The binder covers a largely nonpolar surface of a CheW-like domain-containing protein, where a loop rich in proline and phenylalanine lies beside several strands and a helix near the end of the chain. The binder is a 67-residue miniprotein with three helices. All structures and binding effects described here are computed rather than measured, so however plausible, they remain predictions.

Target sequence: MDKDVMQKKDFVELLGFRLGGQDYAIRIESVREVADLMERTRVPFSPHGFLGVMSLKGEVIPLIDLRSLFGFPDEINGTERVIVVKTDGEAVGFLVDNVTGIYPVSEDSINPLKGTKYVNGELKFDGSIVRLLDHNAVLENFFKSTREISRK

Starting binder sequence: QRRRFRPSRVLLRLIRPSLDQFVEEQGDFPDDEDFIDAFLDFLAENMPLFGDPEFLEEIREFLEEFQ

Each candidate is compared with the parent, the best design so far. The first parent is the starting binder, which cannot be placed reliably on the target. Replacements always refer to the binder.

## Candidate 1: Q21K

Q21K adds a positive charge to the first helix, where the original glutamine has no assignable partner. The replacement is predicted to be tolerated, without benefit. The binder's placement remains uncertain, and Q21 stays.

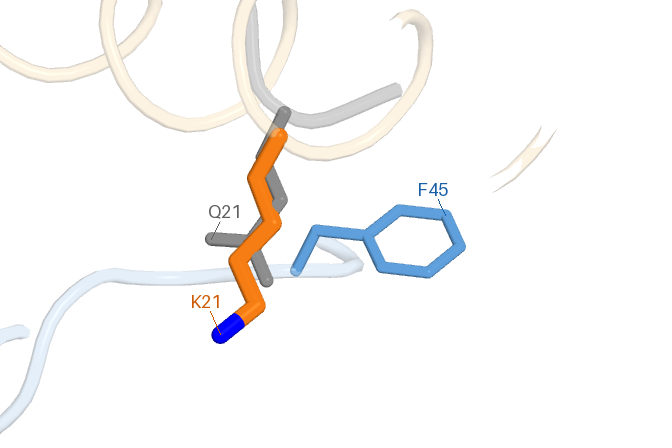
Q21K is shown near target F45, with the old side chain in gray, the new one in orange and target residues in blue. Only one of the repeated predictions is pictured each time, with dashes for its possible hydrogen bonds; the text goes by what most predictions agree on, which may be fewer bonds.

## Candidate 2: F5R

F5R exchanges an aromatic ring in the opening loop, its contacts unknown, for a flexible, charged side chain. The predicted effect is neutral. Neither design has a dependable pose to interpret, and the parent is retained.

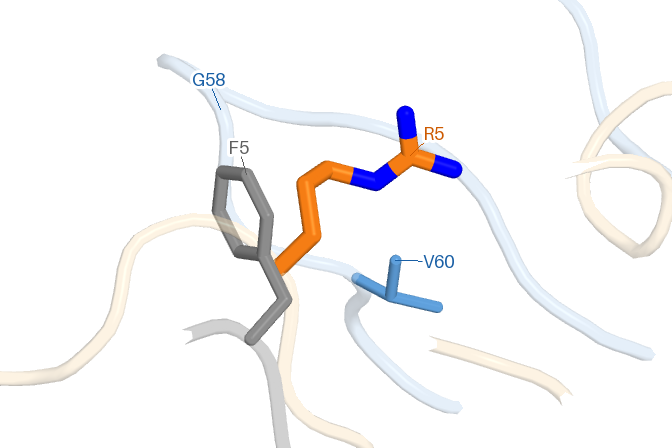
F5R is shown with target G58 and V60.

## Candidate 3: L43E

In the second helix, L43E substitutes an acid for a leucine whose partners are likewise undefined. This is predicted to be damaging and is dropped. No contacts are available to explain the result, although a charge here might disturb the binder's own packing.

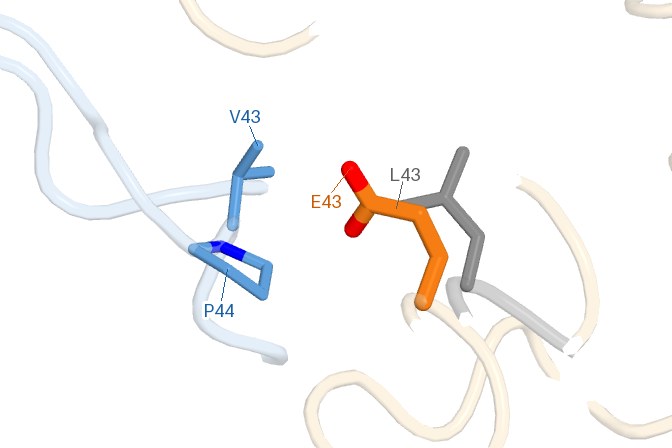
L43E appears beside target V43 and P44.

## Candidate 4: F42V

F42V shrinks a second-helix phenylalanine with no established contacts. The replacement is predicted to be advantageous, and the candidate becomes the parent. The binder now adopts a defined pose, with V42 resting against target P44. A compact nonpolar group probably fits against this proline more easily than a bulky ring.

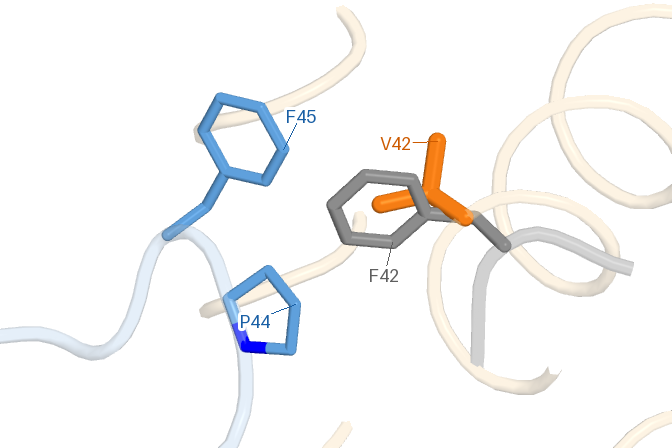
F42V is shown with target P44 and F45.

## Candidate 5: I15R, E25H and F39W

I15R and E25H alter the first helix, and F39W the second. In the parent, I15 grazes target F50, E25 lies against target F45, and F39 only just reaches target P44 and F45. Together they are predicted to be damaging and are not kept. The pose becomes uncertain. Added charge or bulk could disrupt helix packing, but the individual effects cannot be separated.

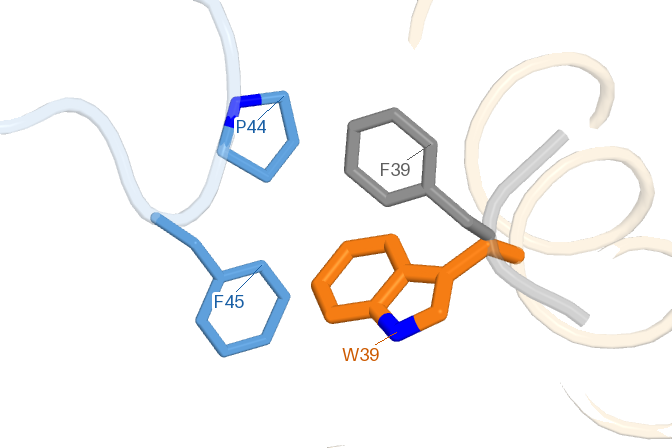
F39W is laid onto the parent's pose beside target P44 and F45.

## Candidate 6: R13P and I15E

R13P and I15E both fall in the first helix, where R13 leans on target F143 and I15 brushes target F50. The pair is predicted to be severely damaging, so the parent stands. No reliable placement survives. Proline may break the helix, and glutamate may suit a nonpolar position poorly.

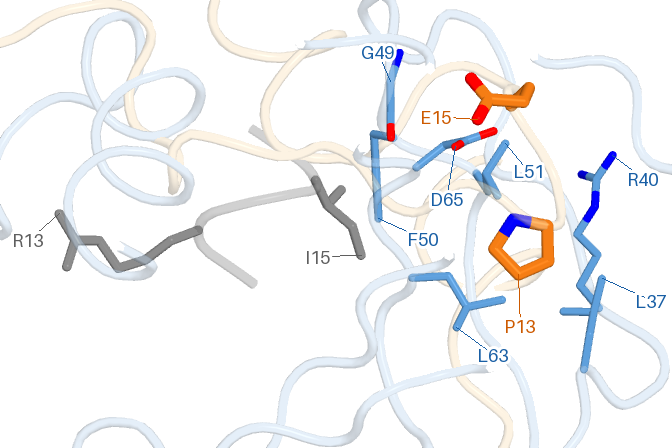
R13P and I15E are laid onto the parent's pose, with target residues including F50, L51 and D65.

## Candidate 7: R13I, E65S and F66I

R13I replaces the arginine lying against target F143, while E65S and F66I change third-helix residues with no persistent target contact. Predicted to be damaging, the combination is discarded. The binder again lacks a settled pose. The cause may lie in its own fold as easily as at the interface.

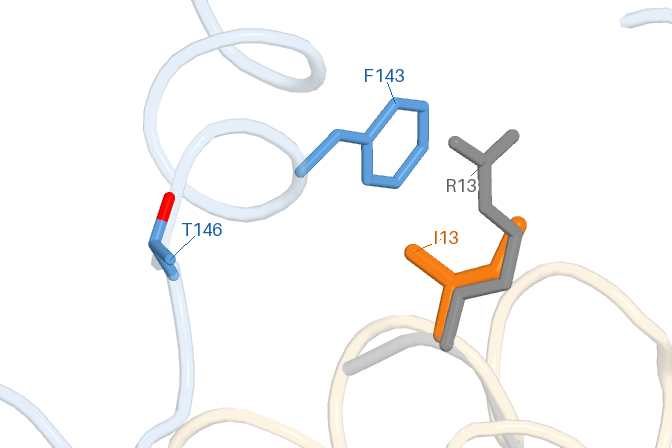
R13I is shown with target F143 and T146.

## Candidate 8: M47V

M47V shortens a residue in the loop after the second helix, where methionine spans target T41, R42 and V43. This single replacement is predicted to be highly advantageous and is carried forward.

V47 touches only target T41, but binder L49 gains packing against target M54 and S55, and binder F5 reaches target E59. Binder L11 loses target V53, and binder L43 loses target P44. The shorter side chain plausibly lets the loop settle against the target's strands, so a residue that touches less can still improve its neighbors' fit.

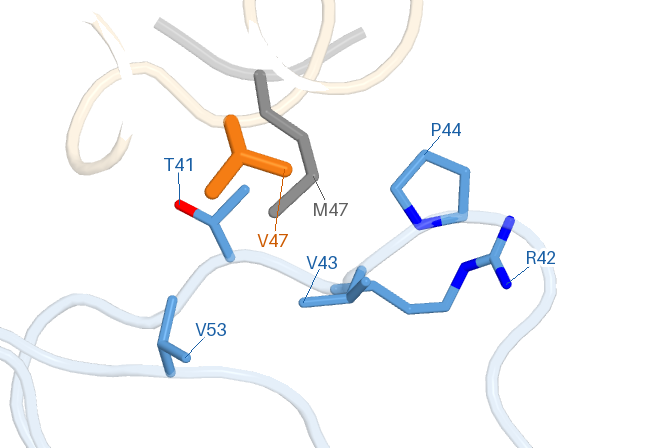
M47V is shown among target T41, R42, V43, P44 and V53.

## Candidate 9: R13Y, L14Q and F55L

This candidate combines R13Y and L14Q in the first helix with F55L in the third. R13 meets target F143, L14 sits among target F50, P62, I64, F142 and F143, and F55 touches target V60. The set is predicted to be severely damaging and is rejected. The pose is no longer defined. Burying a polar amide in leucine's hydrophobic pocket is a likely cause, though L14Q is not tested alone.

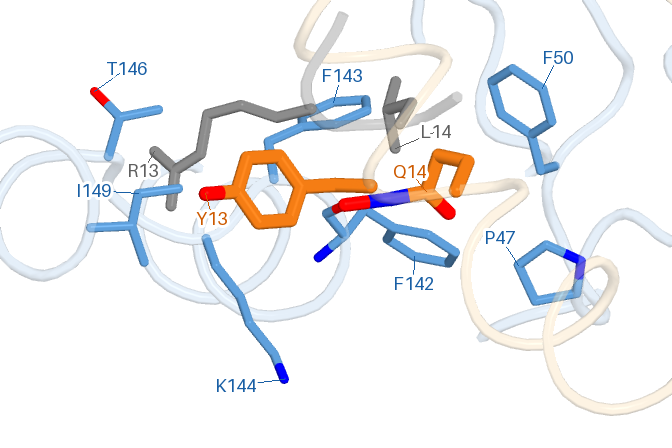
L14Q and R13Y appear with target residues including F50, F142 and F143.

## Candidate 10: V10T

V10T swaps a methyl for a hydroxyl early in the first helix, where valine packs against target E90 and shares a backbone hydrogen bond with it. The change is predicted to be strongly damaging, and valine stays.

T10 keeps the backbone bond, adds a hydrogen bond to target E90 and touches target V92. Binder L11 regains target V53, while binder F5 loses target E59. The new bond may not repay the cost of stripping water from a hydroxyl in partly nonpolar surroundings.

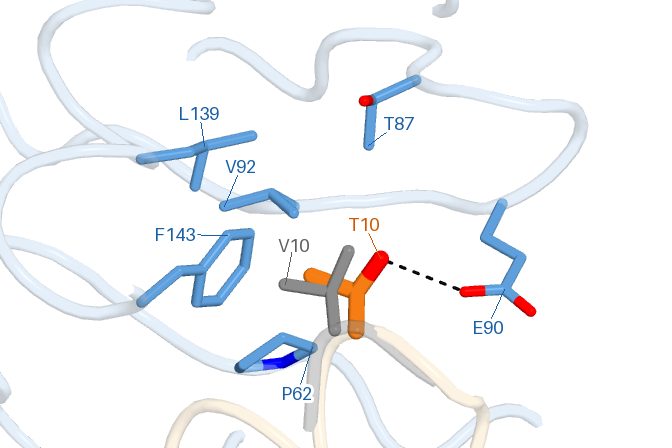
V10T is shown with target residues including T87, E90 and V92.

## Candidate 11: F5Y and V10H

F5Y modifies the loop ring resting on target G58 and E59, and V10H replaces the valine beside target E90. A heavily damaging effect is predicted, and neither is kept. The binder shifts: Y5 retains only target G58, while H10 meets target T87 and V92 and loses the backbone bond to E90. Alongside V10T, this suggests that position 10 prefers a small nonpolar group, although F5Y may contribute.

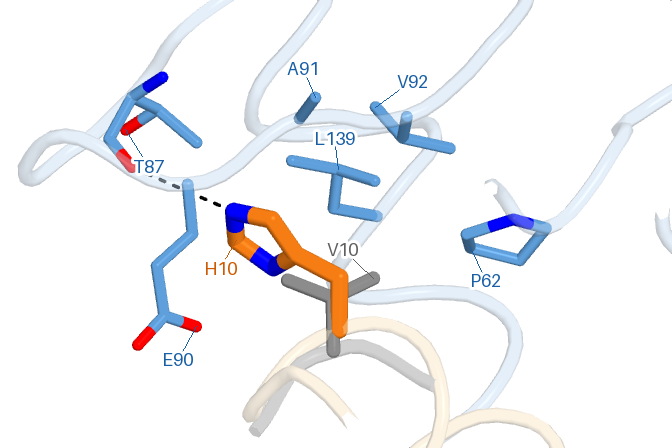
V10H is shown with target residues including T87, E90 and V92.

## Candidate 12: R13G, F22Y and L49F

R13G and F22Y change first-helix residues touching target F143 and F45, respectively. L49F enlarges the loop leucine nestled among target V53, M54, S55 and V60. The combination is predicted to be very damaging, leaving the parent in place. No trustworthy pose remains. Glycine could loosen the helix, or either ring could crowd its site, but the contacts cannot distinguish these possibilities.

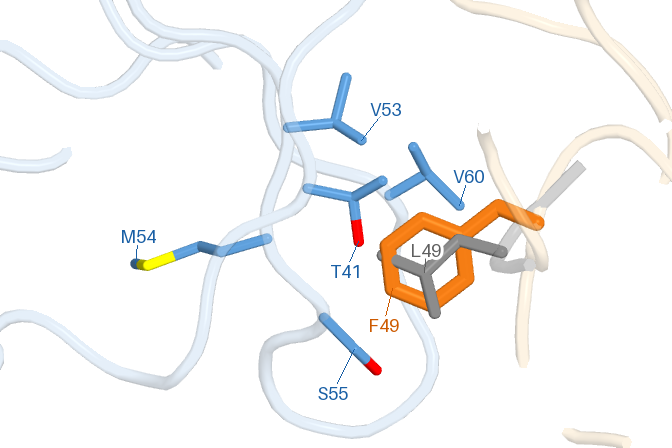
L49F appears among target T41, V53, M54, S55 and V60.

## Candidate 13: P17L and Q21N

P17L and Q21N lie a turn apart in the first helix, where proline contacts target P47 and glutamine contacts target F45. The pair is predicted to be advantageous and defines the new parent.

L17 keeps target P47 and extends to F143 and T146. N21 still packs against target F45 and now hydrogen-bonds to its backbone. Binder V10 and L11 pick up target V92 and V53, respectively, while binder S18 loses its packing against target F45. A more regular helix, wider packing and the new bond could each help.

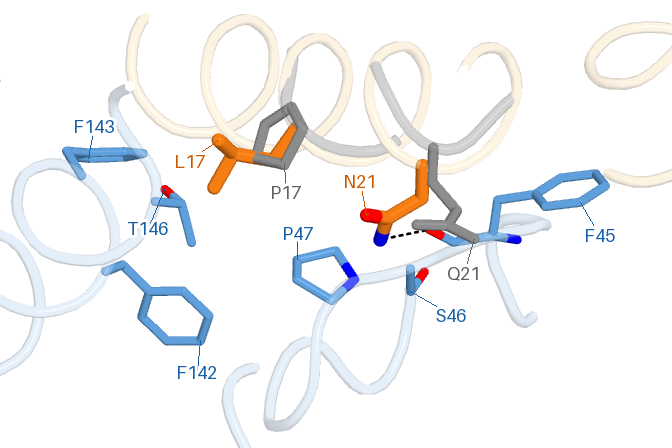
P17L and Q21N are shown with target residues including F45, P47, F143 and T146.

## Candidate 14: S18A

S18A removes the hydroxyl from a first-helix serine that skims the target loop from V43 to P47, as well as target F50. It is predicted to be tolerated, with no clear gain, so serine remains. A18 packs against target F45, and binder V47 reaches target V43. The hydroxyl apparently contributes little, and the added packing seems too modest to matter.

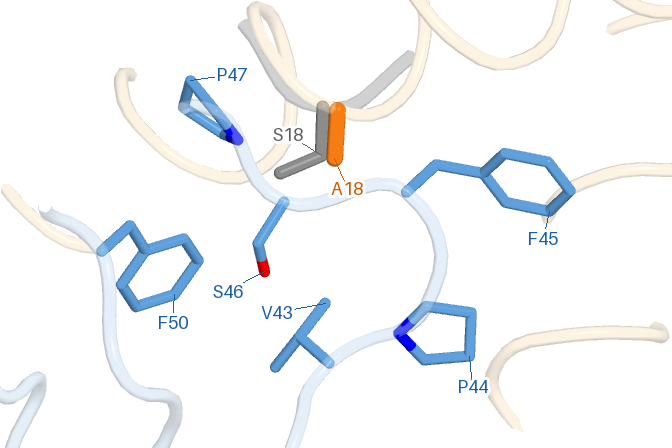
S18A is shown beside target V43 through P47 and F50.

## Candidate 15: R9L and R13L

R9L and R13L remove positive charges from the first helix. R9 has a backbone hydrogen bond with target E90, and R13 lies on target F143, near the similarly charged target R147. The prediction is neutral, and the parent is unchanged. L9 preserves the bond and L13 the packing, suggesting that neither contact requires arginine. Removing the possible repulsion brings no evident net benefit.

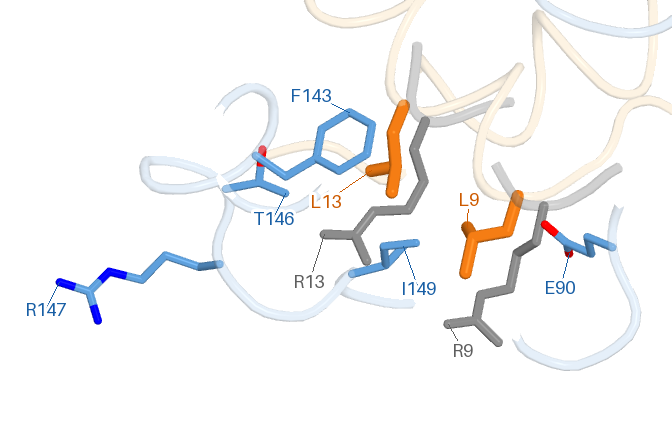
R13L and R9L appear with target residues including E90, F143 and R147.

## Candidate 16: L17V, S18N and N21I

L17V, S18N and N21I reshape one face of the first helix. In the parent, L17 touches target P47, F143 and T146, S18 skims the target loop, and N21 packs against target F45 and bonds to its backbone. The three are predicted to be advantageous together and are adopted.

V17 keeps only target P47, and I21 gives up the hydrogen bond while covering target F45 and P47. N18 hydrogen-bonds to target S46 and the backbone of P44, and packs against target F45, S46 and F50. Binder V47 gains target V43, and binder L11 loses target V53. Asparagine plausibly fills space that serine left open, though no replacement can be credited alone.

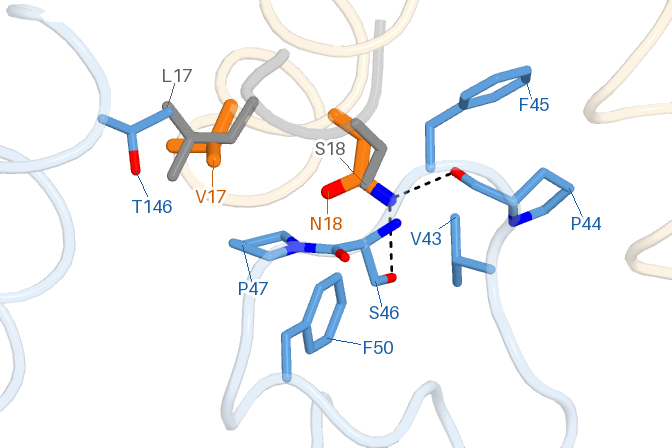
S18N and L17V are shown with target residues including P44, F45, S46, P47 and F50.

## What the target asks of a binder

Candidate 16 is the best design overall. It carries P17V, S18N, Q21I, F42V and M47V, a set predicted to be highly advantageous relative to the start, and its interface is modelled with confidence.

Final binder sequence: QRRRFRPSRVLLRLIRVNLDIFVEEQGDFPDDEDFIDAFLDVLAENVPLFGDPEFLEEIREFLEEFQ

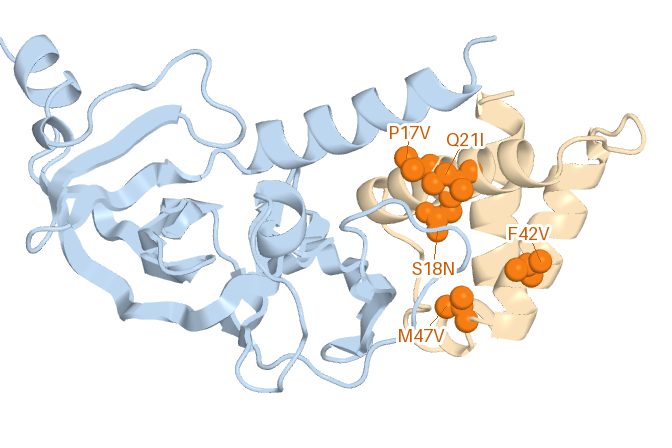
The final complex shows the target in pale blue and the binder in pale orange, with side chains that differ from the start as orange spheres.

The predictions favor a mostly nonpolar interface built around the binder's first helix. L14 occupies the pocket formed by target F50, P62, F142 and F143, while a small nonpolar residue at position 10 meets target V92. Binder V17, I21, F22 and E25 cover target F45 and P47, around an asparagine at position 18 that hydrogen-bonds to the same loop. Positions 9 and 13 appear to accept leucine as well as arginine.

Beyond that helix, the predictions favor compact valines at binder positions 42 and 47, against target P44 and against target T41 and V43, respectively. These are the only gains traced to single replacements. Binder L49, F50 and F55 extend the hydrophobic cover over the strands bearing target V53 and V60.

The predictions argue against restoring the larger residues at binder positions 42 and 47, placing a polar group at 10, or introducing an acid at 43. With less certainty, because they come from combined replacements, they also disfavor a polar residue at 14, charge at 15, proline or glycine at 13, and a larger side chain at 49.